Substitutions in a nanobody directed at a DUF7684 domain-containing protein

A tryptophan projected from an acidic helix of the target, a DUF7684 domain-containing protein from Burkholderiales. That helix, a neighbouring strand and nearby loops formed the site for a nanobody binder. Binding was never measured; every structure and outcome here was computed.

Target sequence: MSYSGKIVLFSASGYRPERDDVFLRDLLAARIELFCAVGVDAEKWEDALDWICIGEDELGEYVIVTTAHKDESLAEVVAFAEAFETRVPHSVQVVHR

Starting nanobody: QVQLVESGGGLVRPGGSLRLSCAASGSSIIIRSMGWYRQAPGKQRELVARINKHGSTKYADSVKGRFTISRDNAKNAVYLQMNSLKPEDTAVYYCNAIIVLRYADQYWGQGTQVTVSS

Folding the sequences together gives this model.
């Protein structure tokens, strides 16, 4: 699975750890730079990836910048992500869940 | 430049209490989360407690009900109130913070010794 360094996650049905933690761990493994959550449970999505980056038993060597956008449209969040400065340039990739 | 300044360690008898403090130096920093890890001799470092920017907390099972993490956003500081201390809590306690300057990075304190002994 190939992910851009800038991910905007549009959540239609909310965050479900059993379904979604594998996806979030894949984002960390890909060392993406920015994760923006919009839609249902946006703050829960942000919080979940933050905790995955920290880990329980490891020194987290890599951390992702996470944001939650409760009251913004997908288009507004994509614009935010496009303008966000990262270590290297990335196109914004929208992921629907 | 960011530095984490820790304080509050020491020697205490079983059943006693200590309060650890950690403050991040620097202006215009954004702290996403702060927490405490500990390492006893011959053991791997383990999470003790962590608090994120929304106030959500996580504790190691071994300290739940005895330790409380709290945060003072105005001071960029985190505190660990440690009650009902046991000899197995003896370790070097390290402050850790995820701080955004330009990019998100992890920062560690120098460590403070906590010793629980008769």
């Amino acid at each position: 699975m190939s992910y851009s360094g800038k991910i905007v996650l549009f959540s239609a049905s909310g965050y479900r750890p059993e379904r979604d933690d594998v996806f979030l761990r894949d984002l960390l493994a890909a060392r993406i730079e920015l994760f923006c959550a919009v839609g249902v449970d946006a703050e829960k999505w942000e919080d979940a990836l933050d905790w995955i980056c920290i880990g329980e038993d490891e020194l987290g060597e890599y951390v992702i910048v996470t944001t939650a956008h409760k009251d913004e449209s997908l288009a507004e969040v994509v614009a935010f992500a496009e303008a966000f400065e990262t270590r290297v340039p990335h196109s914004v990739q929208v992921v629907h869940r | 430049q960011v530095q984490l300044v820790e304080s509050g360690g020491g020697l205490v008898r079983p059943g006693g209490s200590l309060r650890l403090s950690c403050a991040a130096s620097g202006s215009s920093i954004i702290i996403r989360s702060m927490g405490w890890y500990r390492q006893a001799p011959g053991k791997q470092r383990e999470l003790v407690a962590r608090i994120n920017k929304h106030g959500s907390t996580k504790y190691a099972d071994s300290v739940k009900g005895r330790f409380t993490i709290s945060r003072d956003n105005a001071k960029n500081a985190v505190y660990l109130q440690m009650n009902s201390l046991k000899p197995e809590d003896t370790a070097v306690y390290y402050c850790n913070a995820i701080i955004v300057l330009r990019y998100a990075d992890q920062y560690w304190g120098q460590g403070t010794q906590v010793t629980v002994s008769s």

Residues were numbered sequentially along each chain, not by an antibody scheme. Initially, the binder's CDR1 and CDR2 met the helix around target Glu46, Asp47, Asp50 and Trp51, while CDR3 reached target Val63, Val65 and Glu85 to Arg87. Each mutant was made from, and compared with, the best design so far.

Swapping in Ser33→Lys, Asn52→Asp, Lys53→Glu and Tyr103→Ile was predicted to leave a much weaker binder. No reliable complex emerged. In CDR2, Asn52 had hydrogen-bonded to target Asp47 and Lys53 had formed a salt bridge with target Glu46, so acids at both positions plausibly repelled the helix. Ser33 had grazed target Ile54, and Tyr103 had rested against target Thr86 and Arg87.

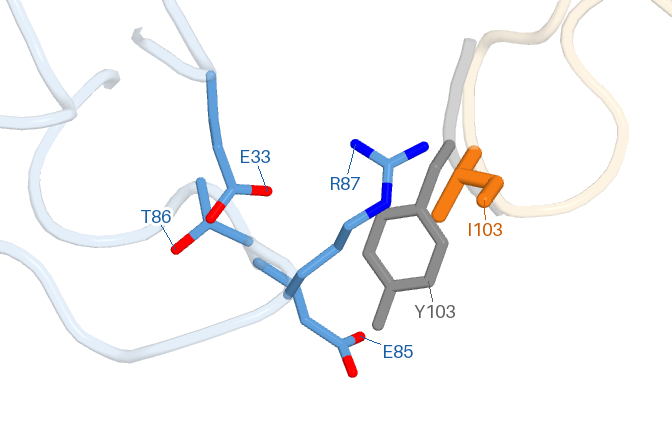
Tyr103→Ile, laid onto the earlier design's pose near target Glu85, Thr86 and Arg87, with the old side chain gray, the new one orange and target residues blue. Dashes in these pictures mark polar contacts in a single prediction; a bond that most other predictions lack is treated as absent in the text.

Asn52→Leu with Gln106→Tyr rendered the nanobody far stickier toward the target in the model. Leu52 exchanged the hydrogen bond to target Asp47 for packing against Asp47 and Trp51. In CDR3, Tyr106 kept the glutamine's bond to the backbone of target Gly60, added one to that of Cys53, and lay against Leu59, Gly60 and Val63. Burying these nonpolar surfaces apparently outweighed lost salt bridges to target Glu46 and Arg87. Both substitutions were carried forward.

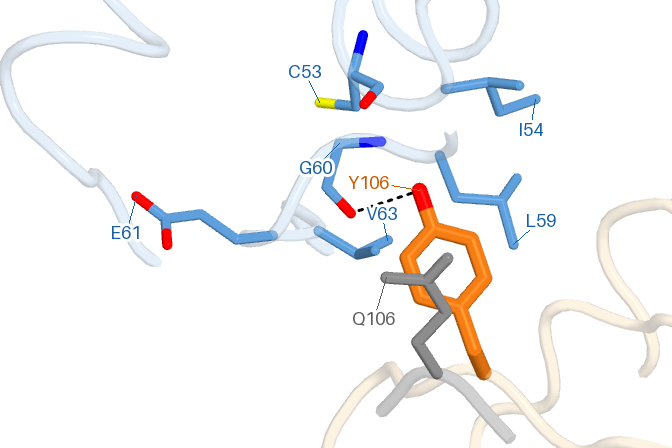
Gln106→Tyr among target Cys53, Leu59, Gly60 and Val63.

Ser56→Thr with Tyr103→Phe was predicted to be roughly neutral for binding. In CDR2, Ser56 had hydrogen-bonded to target Trp51, whereas Thr56 bonded to Asp47. Phe103 retained the tyrosine's contact with target Arg87 and also reached Thr86, suggesting that the hydroxyl was dispensable. Neither substitution was kept.

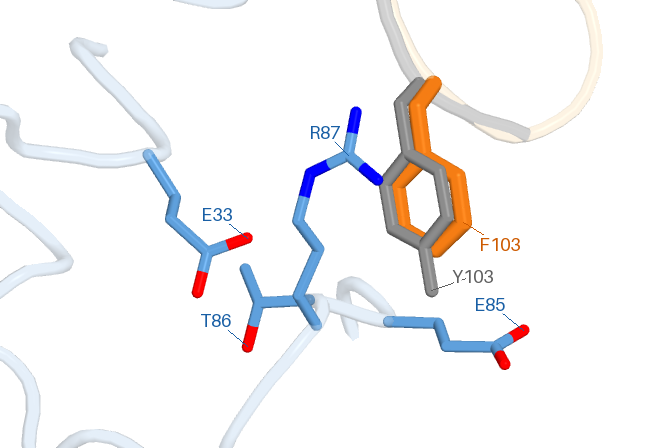
Tyr103→Phe beside target Glu85, Thr86 and Arg87.

The binder bearing Arg50→Met and Ile98→Leu underperformed the best design so far in the prediction. Arg50 in CDR2 and Ile98 in CDR3 had both leaned on target Ile54. Their replacements lost that contact, Met50 keeping only target Trp51 and Leu98 only Val63. Poorer coverage of Ile54 may have contributed, although the binder's Tyr106 now reached it.

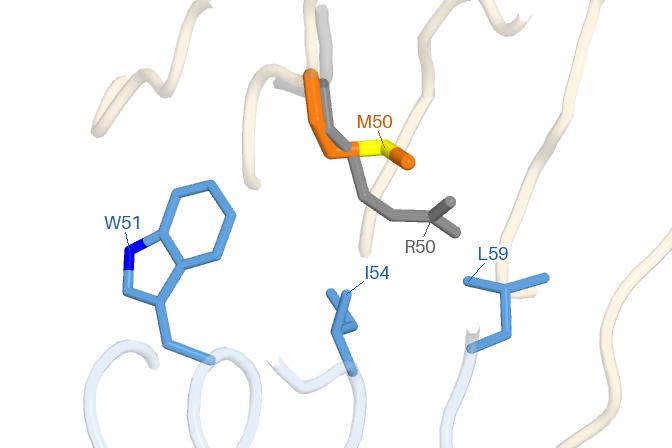
Arg50→Met near target Trp51 and Ile54.

Following Asn96→Phe and Tyr103→Asp, the target was expected to be bound far more weakly, and the model found no dependable arrangement. Asn96, at the base of CDR3, had only brushed target Leu59, and a ring may not have fitted there. Asp103 offered a charge complementary to target Arg87, but removed the aromatic face that had covered it.

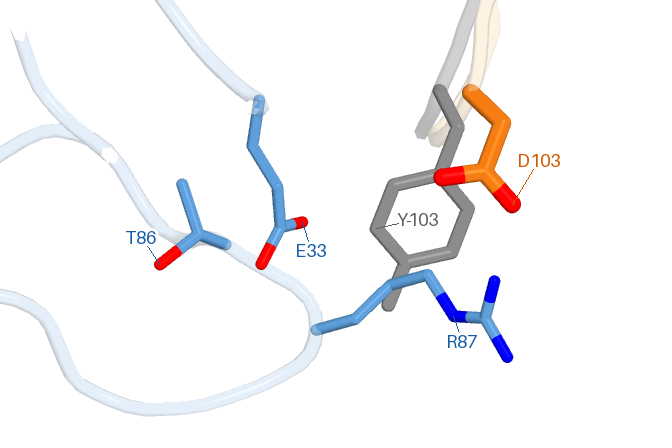
Tyr103→Asp near target Thr86 and Arg87.

Introducing Leu52→Phe and Tyr106→Leu left a much weaker predicted binder. Phe52 added target Asp50 to the leucine's contacts, but the binder's Arg50 lost its packing on target Trp51 and Ser56 its hydrogen bond to it, perhaps through crowding. Leu106 touched target Ile54, Gly60 and Val63, but gave up Leu59 and the tyrosine's backbone hydrogen bonds.

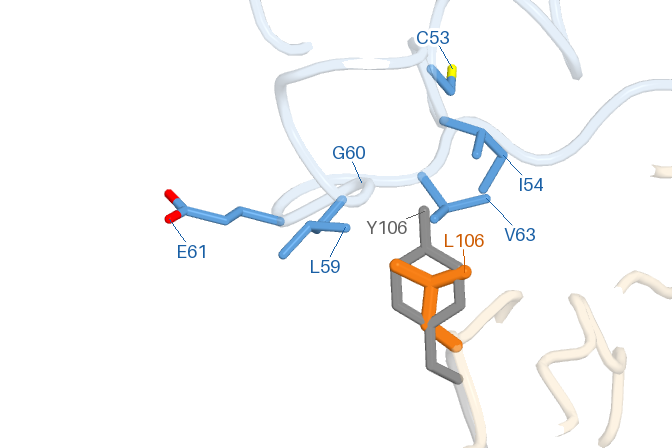
Tyr106→Leu among target Ile54, Leu59, Gly60 and Val63.

Lys58→Arg with Tyr103→Phe made the modelled binder neither more nor less sticky. Arg58 in CDR2 stayed against target Trp51, as suits a long cationic side chain beside an aromatic ring, but lost the lysine's salt bridge to target Glu56. Phe103 again spanned target Thr86 and Arg87. The pair was set aside.

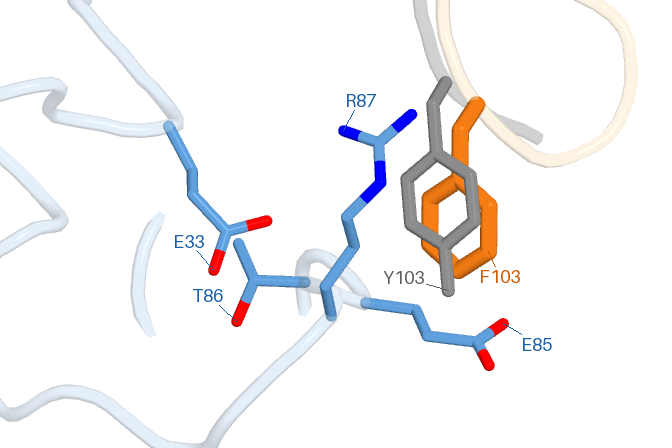
Tyr103→Phe alongside target Glu85, Thr86 and Arg87.

For this binder, Arg32→Gln with Tyr103→Phe was predicted to help binding. In CDR1, Arg32 had formed salt bridges with target Glu46 and Asp50 and hydrogen bonds with Thr66. Gln32 hydrogen-bonded to Asp50, Thr66 and the backbone of Ile64 and Thr66, while the binder's Lys53 took over the bridge to Glu46. An amide both donates and accepts hydrogen bonds, which may suit an exposed strand edge. Phe103 covered target Thr86 and Arg87, as in the earlier neutral mutants, hinting that the glutamine mattered more, though it was not tested alone. Both were carried forward.

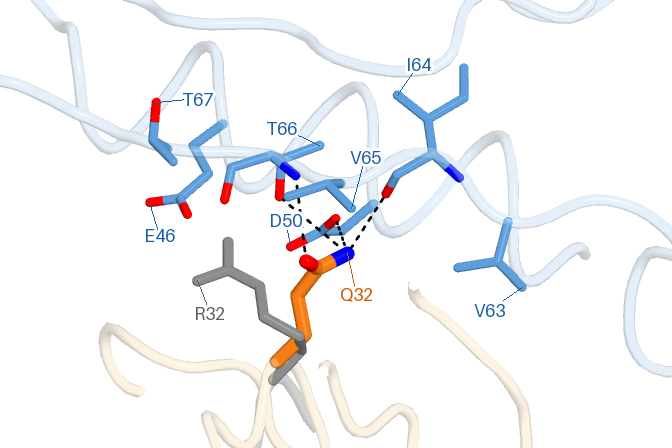
Arg32→Gln near target Glu46, Asp50, Ile64 and Thr66.

The binder bearing Ser33→Lys and Lys58→Arg fell far below the best design so far in predicted binding. Arg58 remained against target Trp51. Where Ser33 in CDR1 had scarcely met target Ile54, Lys33 pressed against it and formed a salt bridge with Asp50. However, the binder's Gln32 and Leu52 lost their packing against Asp50, and Ile98 left Ile54, so the long lysine probably displaced its neighbours.

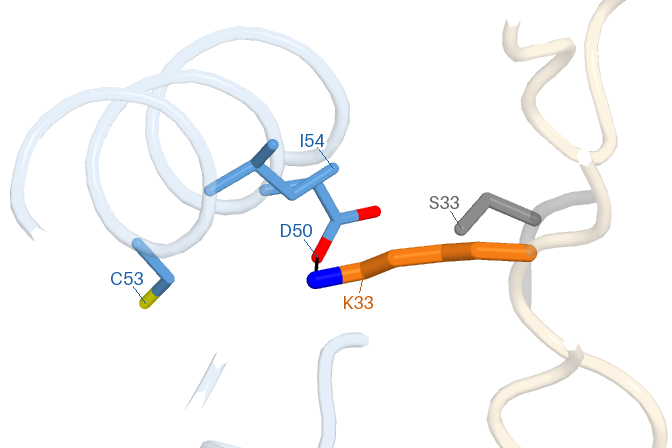
Ser33→Lys beside target Asp50 and Ile54.

After Ser56→Leu and Tyr106→Trp, the target was predicted to be held much less well. Leu56 could not make the serine's hydrogen bond to target Trp51 and settled against Asp47, while the binder's Gln32 and Leu52 no longer packed against target Asp50. Trp106 preserved the tyrosine's contacts and added target Ile54, so the contacts gave no clear account of any cost there.

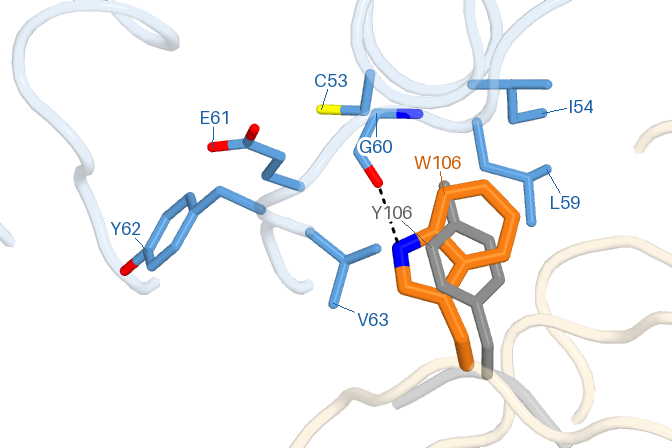
Tyr106→Trp among target Ile54, Leu59, Gly60 and Val63.

Swapping in Leu52→Phe, Asn96→Phe, Ile98→Val and Ala104→Pro gave a far weaker computed binder. Phe52 spread onto target Ile54, and in CDR3 Pro104 added target Val65 to the alanine's contact with Val63. Val98 kept its predecessor's partners, and Phe96 still only skimmed target Leu59. As in the earlier Phe52 mutant, the binder's Ser56 lost its bond to target Trp51, again suggesting crowding.

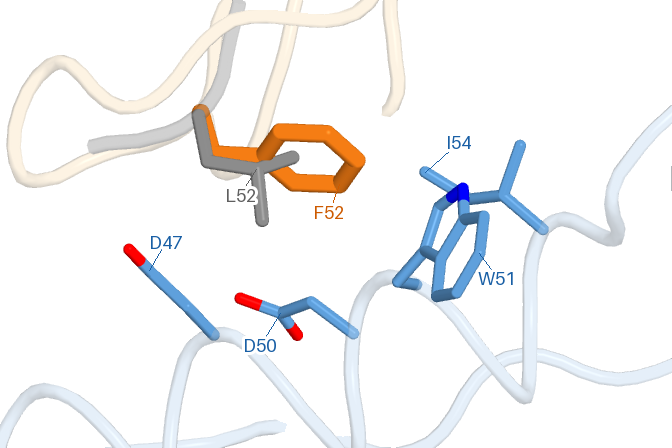
Leu52→Phe against target Asp47, Asp50, Trp51 and Ile54.

Lys58→Leu, Asn96→Val, Ala104→Leu and Tyr106→Leu together rendered the binder much less sticky in the model. Leu58 still touched target Trp51, Val96 gained Leu59, and Leu104 reached Val65 and the backbone of Arg87. Leu106, however, kept only target Leu59, losing Gly60 and Val63. The extra nonpolar bulk apparently did not make up for the missing ring.

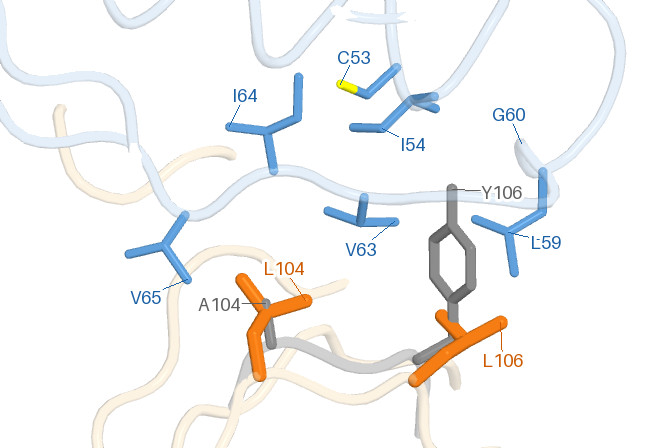
Ala104→Leu and Tyr106→Leu near target Leu59, Gly60, Val63 and Val65.

The combination of Gln32→Arg, Leu52→Trp, His54→Lys and Ser56→Ile was predicted to hinder binding severely. The model could not place this mutant with confidence. It removed the Gln32 hydrogen bonds, the bond from His54 in CDR2 to target Glu46, and the bond from Ser56 to target Trp51, while putting a large ring where Leu52 had fitted. Any of these could have been responsible.

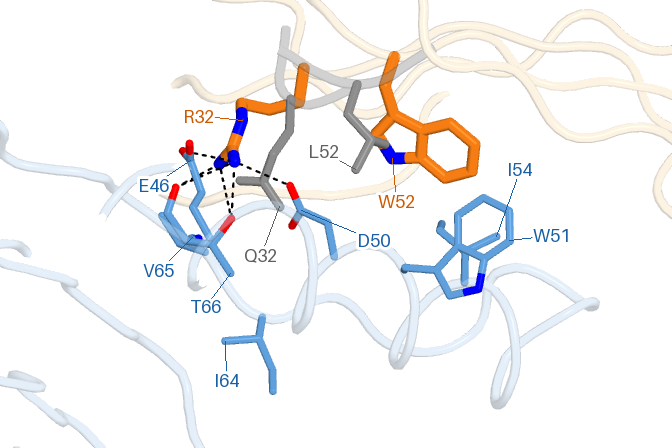
Gln32→Arg and Leu52→Trp near target Glu46, Asp50, Trp51 and Thr66.

The binder bearing Lys58→Arg, Ile98→Ala, Val100→Ile and Leu101→Val was predicted to outperform the best design so far. Arg58 stayed on target Trp51 and added a hydrogen bond to the backbone of Gly55. In CDR3, Ala98 withdrew from target Ile54 and nearly from Val63, Ile100 kept the contact with Val65, and position 101 remained without a lasting partner. The binder's framework Leu47 gained packing and a backbone hydrogen bond with target Asp57, although this brought the binder's Glu46 near that like charge. A smaller residue at 98 may have let the framework approach, but no substitution was isolated. All four were carried forward.

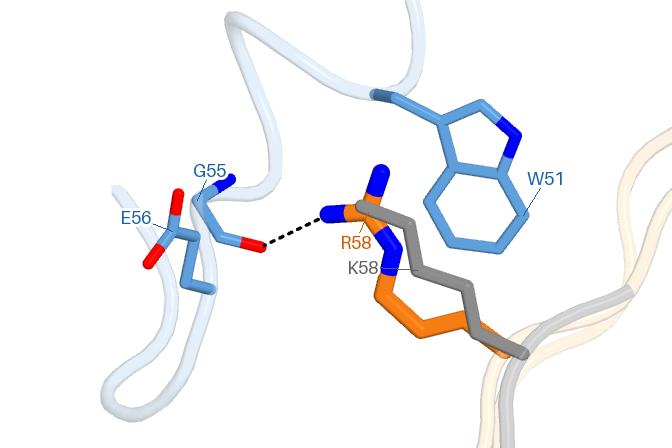
Lys58→Arg near target Trp51, Gly55 and Glu56.

Following Ser56→Thr and Tyr106→Phe, the target was expected to be bound about as well as before. Thr56 moved its hydrogen bond from target Trp51 to Asp47 while still touching Trp51. Phe106 kept target Leu59 and Val63 and exchanged Tyr62 for Ile54 and Gly60, suggesting that the ring mattered more than its hydroxyl. Neither was retained.

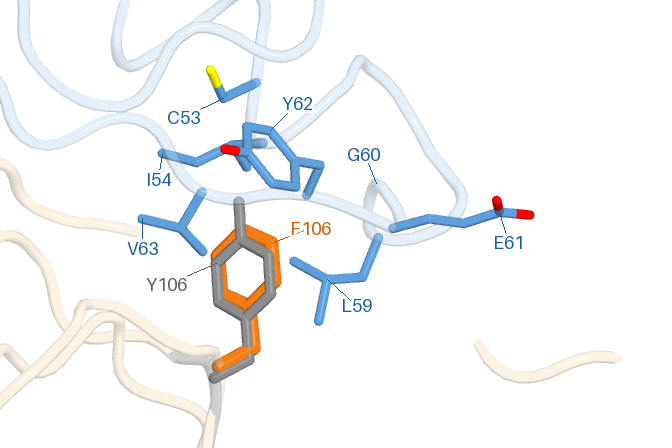
Tyr106→Phe among target Ile54, Leu59, Gly60, Tyr62 and Val63.

Swapping in Thr57→Trp and Asn96→Leu left a much weaker binder in the prediction. Trp57 in CDR2 made no more than the threonine's glancing contact with target Trp51, and Leu96 lost the asparagine's slight touch on Leu59. The binder's Leu47 also lost its hold on target Asp57, so the added bulk may have pushed the framework away.

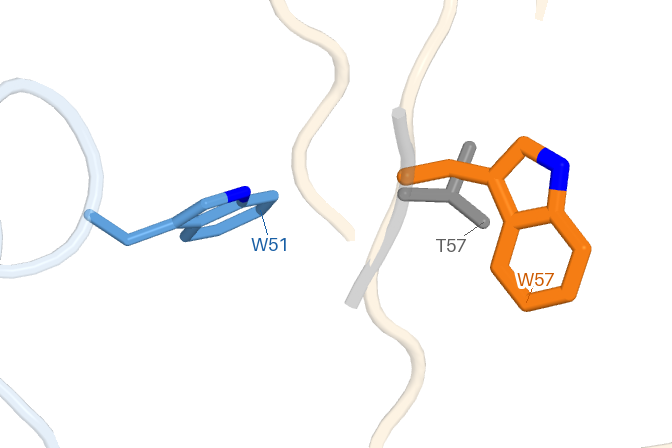
Thr57→Trp near target Trp51.

The best design overall carried Arg32→Gln, Asn52→Leu, Lys58→Arg, Ile98→Ala, Val100→Ile, Leu101→Val, Tyr103→Phe and Gln106→Tyr. It was predicted, with a confidently modelled interface, to bind far better than the starting nanobody.

Final nanobody: QVQLVESGGGLVRPGGSLRLSCAASGSSIIIQSMGWYRQAPGKQRELVARILKHGSTRYADSVKGRFTISRDNAKNAVYLQMNSLKPEDTAVYYCNAAIIVRFADYYWGQGTQVTVSS

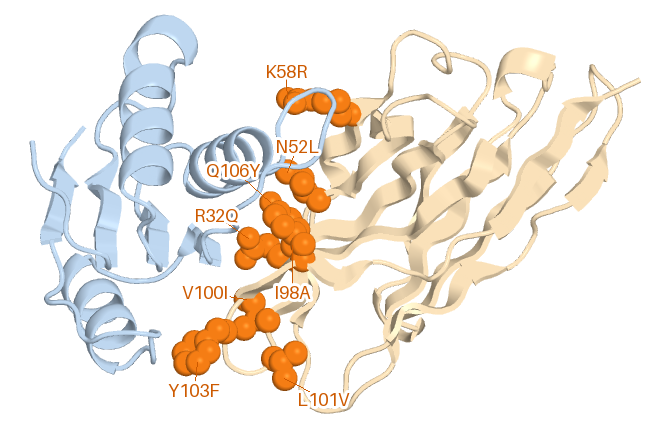
The final complex, with the target pale blue, the binder pale orange and side chains that differ from the start as orange spheres.

The predictions favored surrounding target Trp51 with a medium-sized nonpolar leucine at binder position 52, long cationic side chains at 50 and 58, and a small hydroxyl-bearing residue at 56. They favored glutamine at 32, hydrogen-bonding to target Asp50 and the strand edge, with Lys53 and His54 facing target Glu46. In CDR3, tyrosine or phenylalanine suited position 106, over target Leu59 and Val63, and position 103, over Thr86 and Arg87. Alanine at 98 accompanied a framework contact with target Asp57.

Because substitutions were always combined, what to avoid remained an inference. The predictions disfavored acids facing the acidic helix, lysine at 33, large rings at 52 or 57, bulky nonpolar residues at 56, nonpolar replacements for Asn96, loss of the ring at 103, and leucine or tryptophan at 106. A larger side chain often gained contacts while its neighbours lost theirs, and the predictions favored fit over bulk.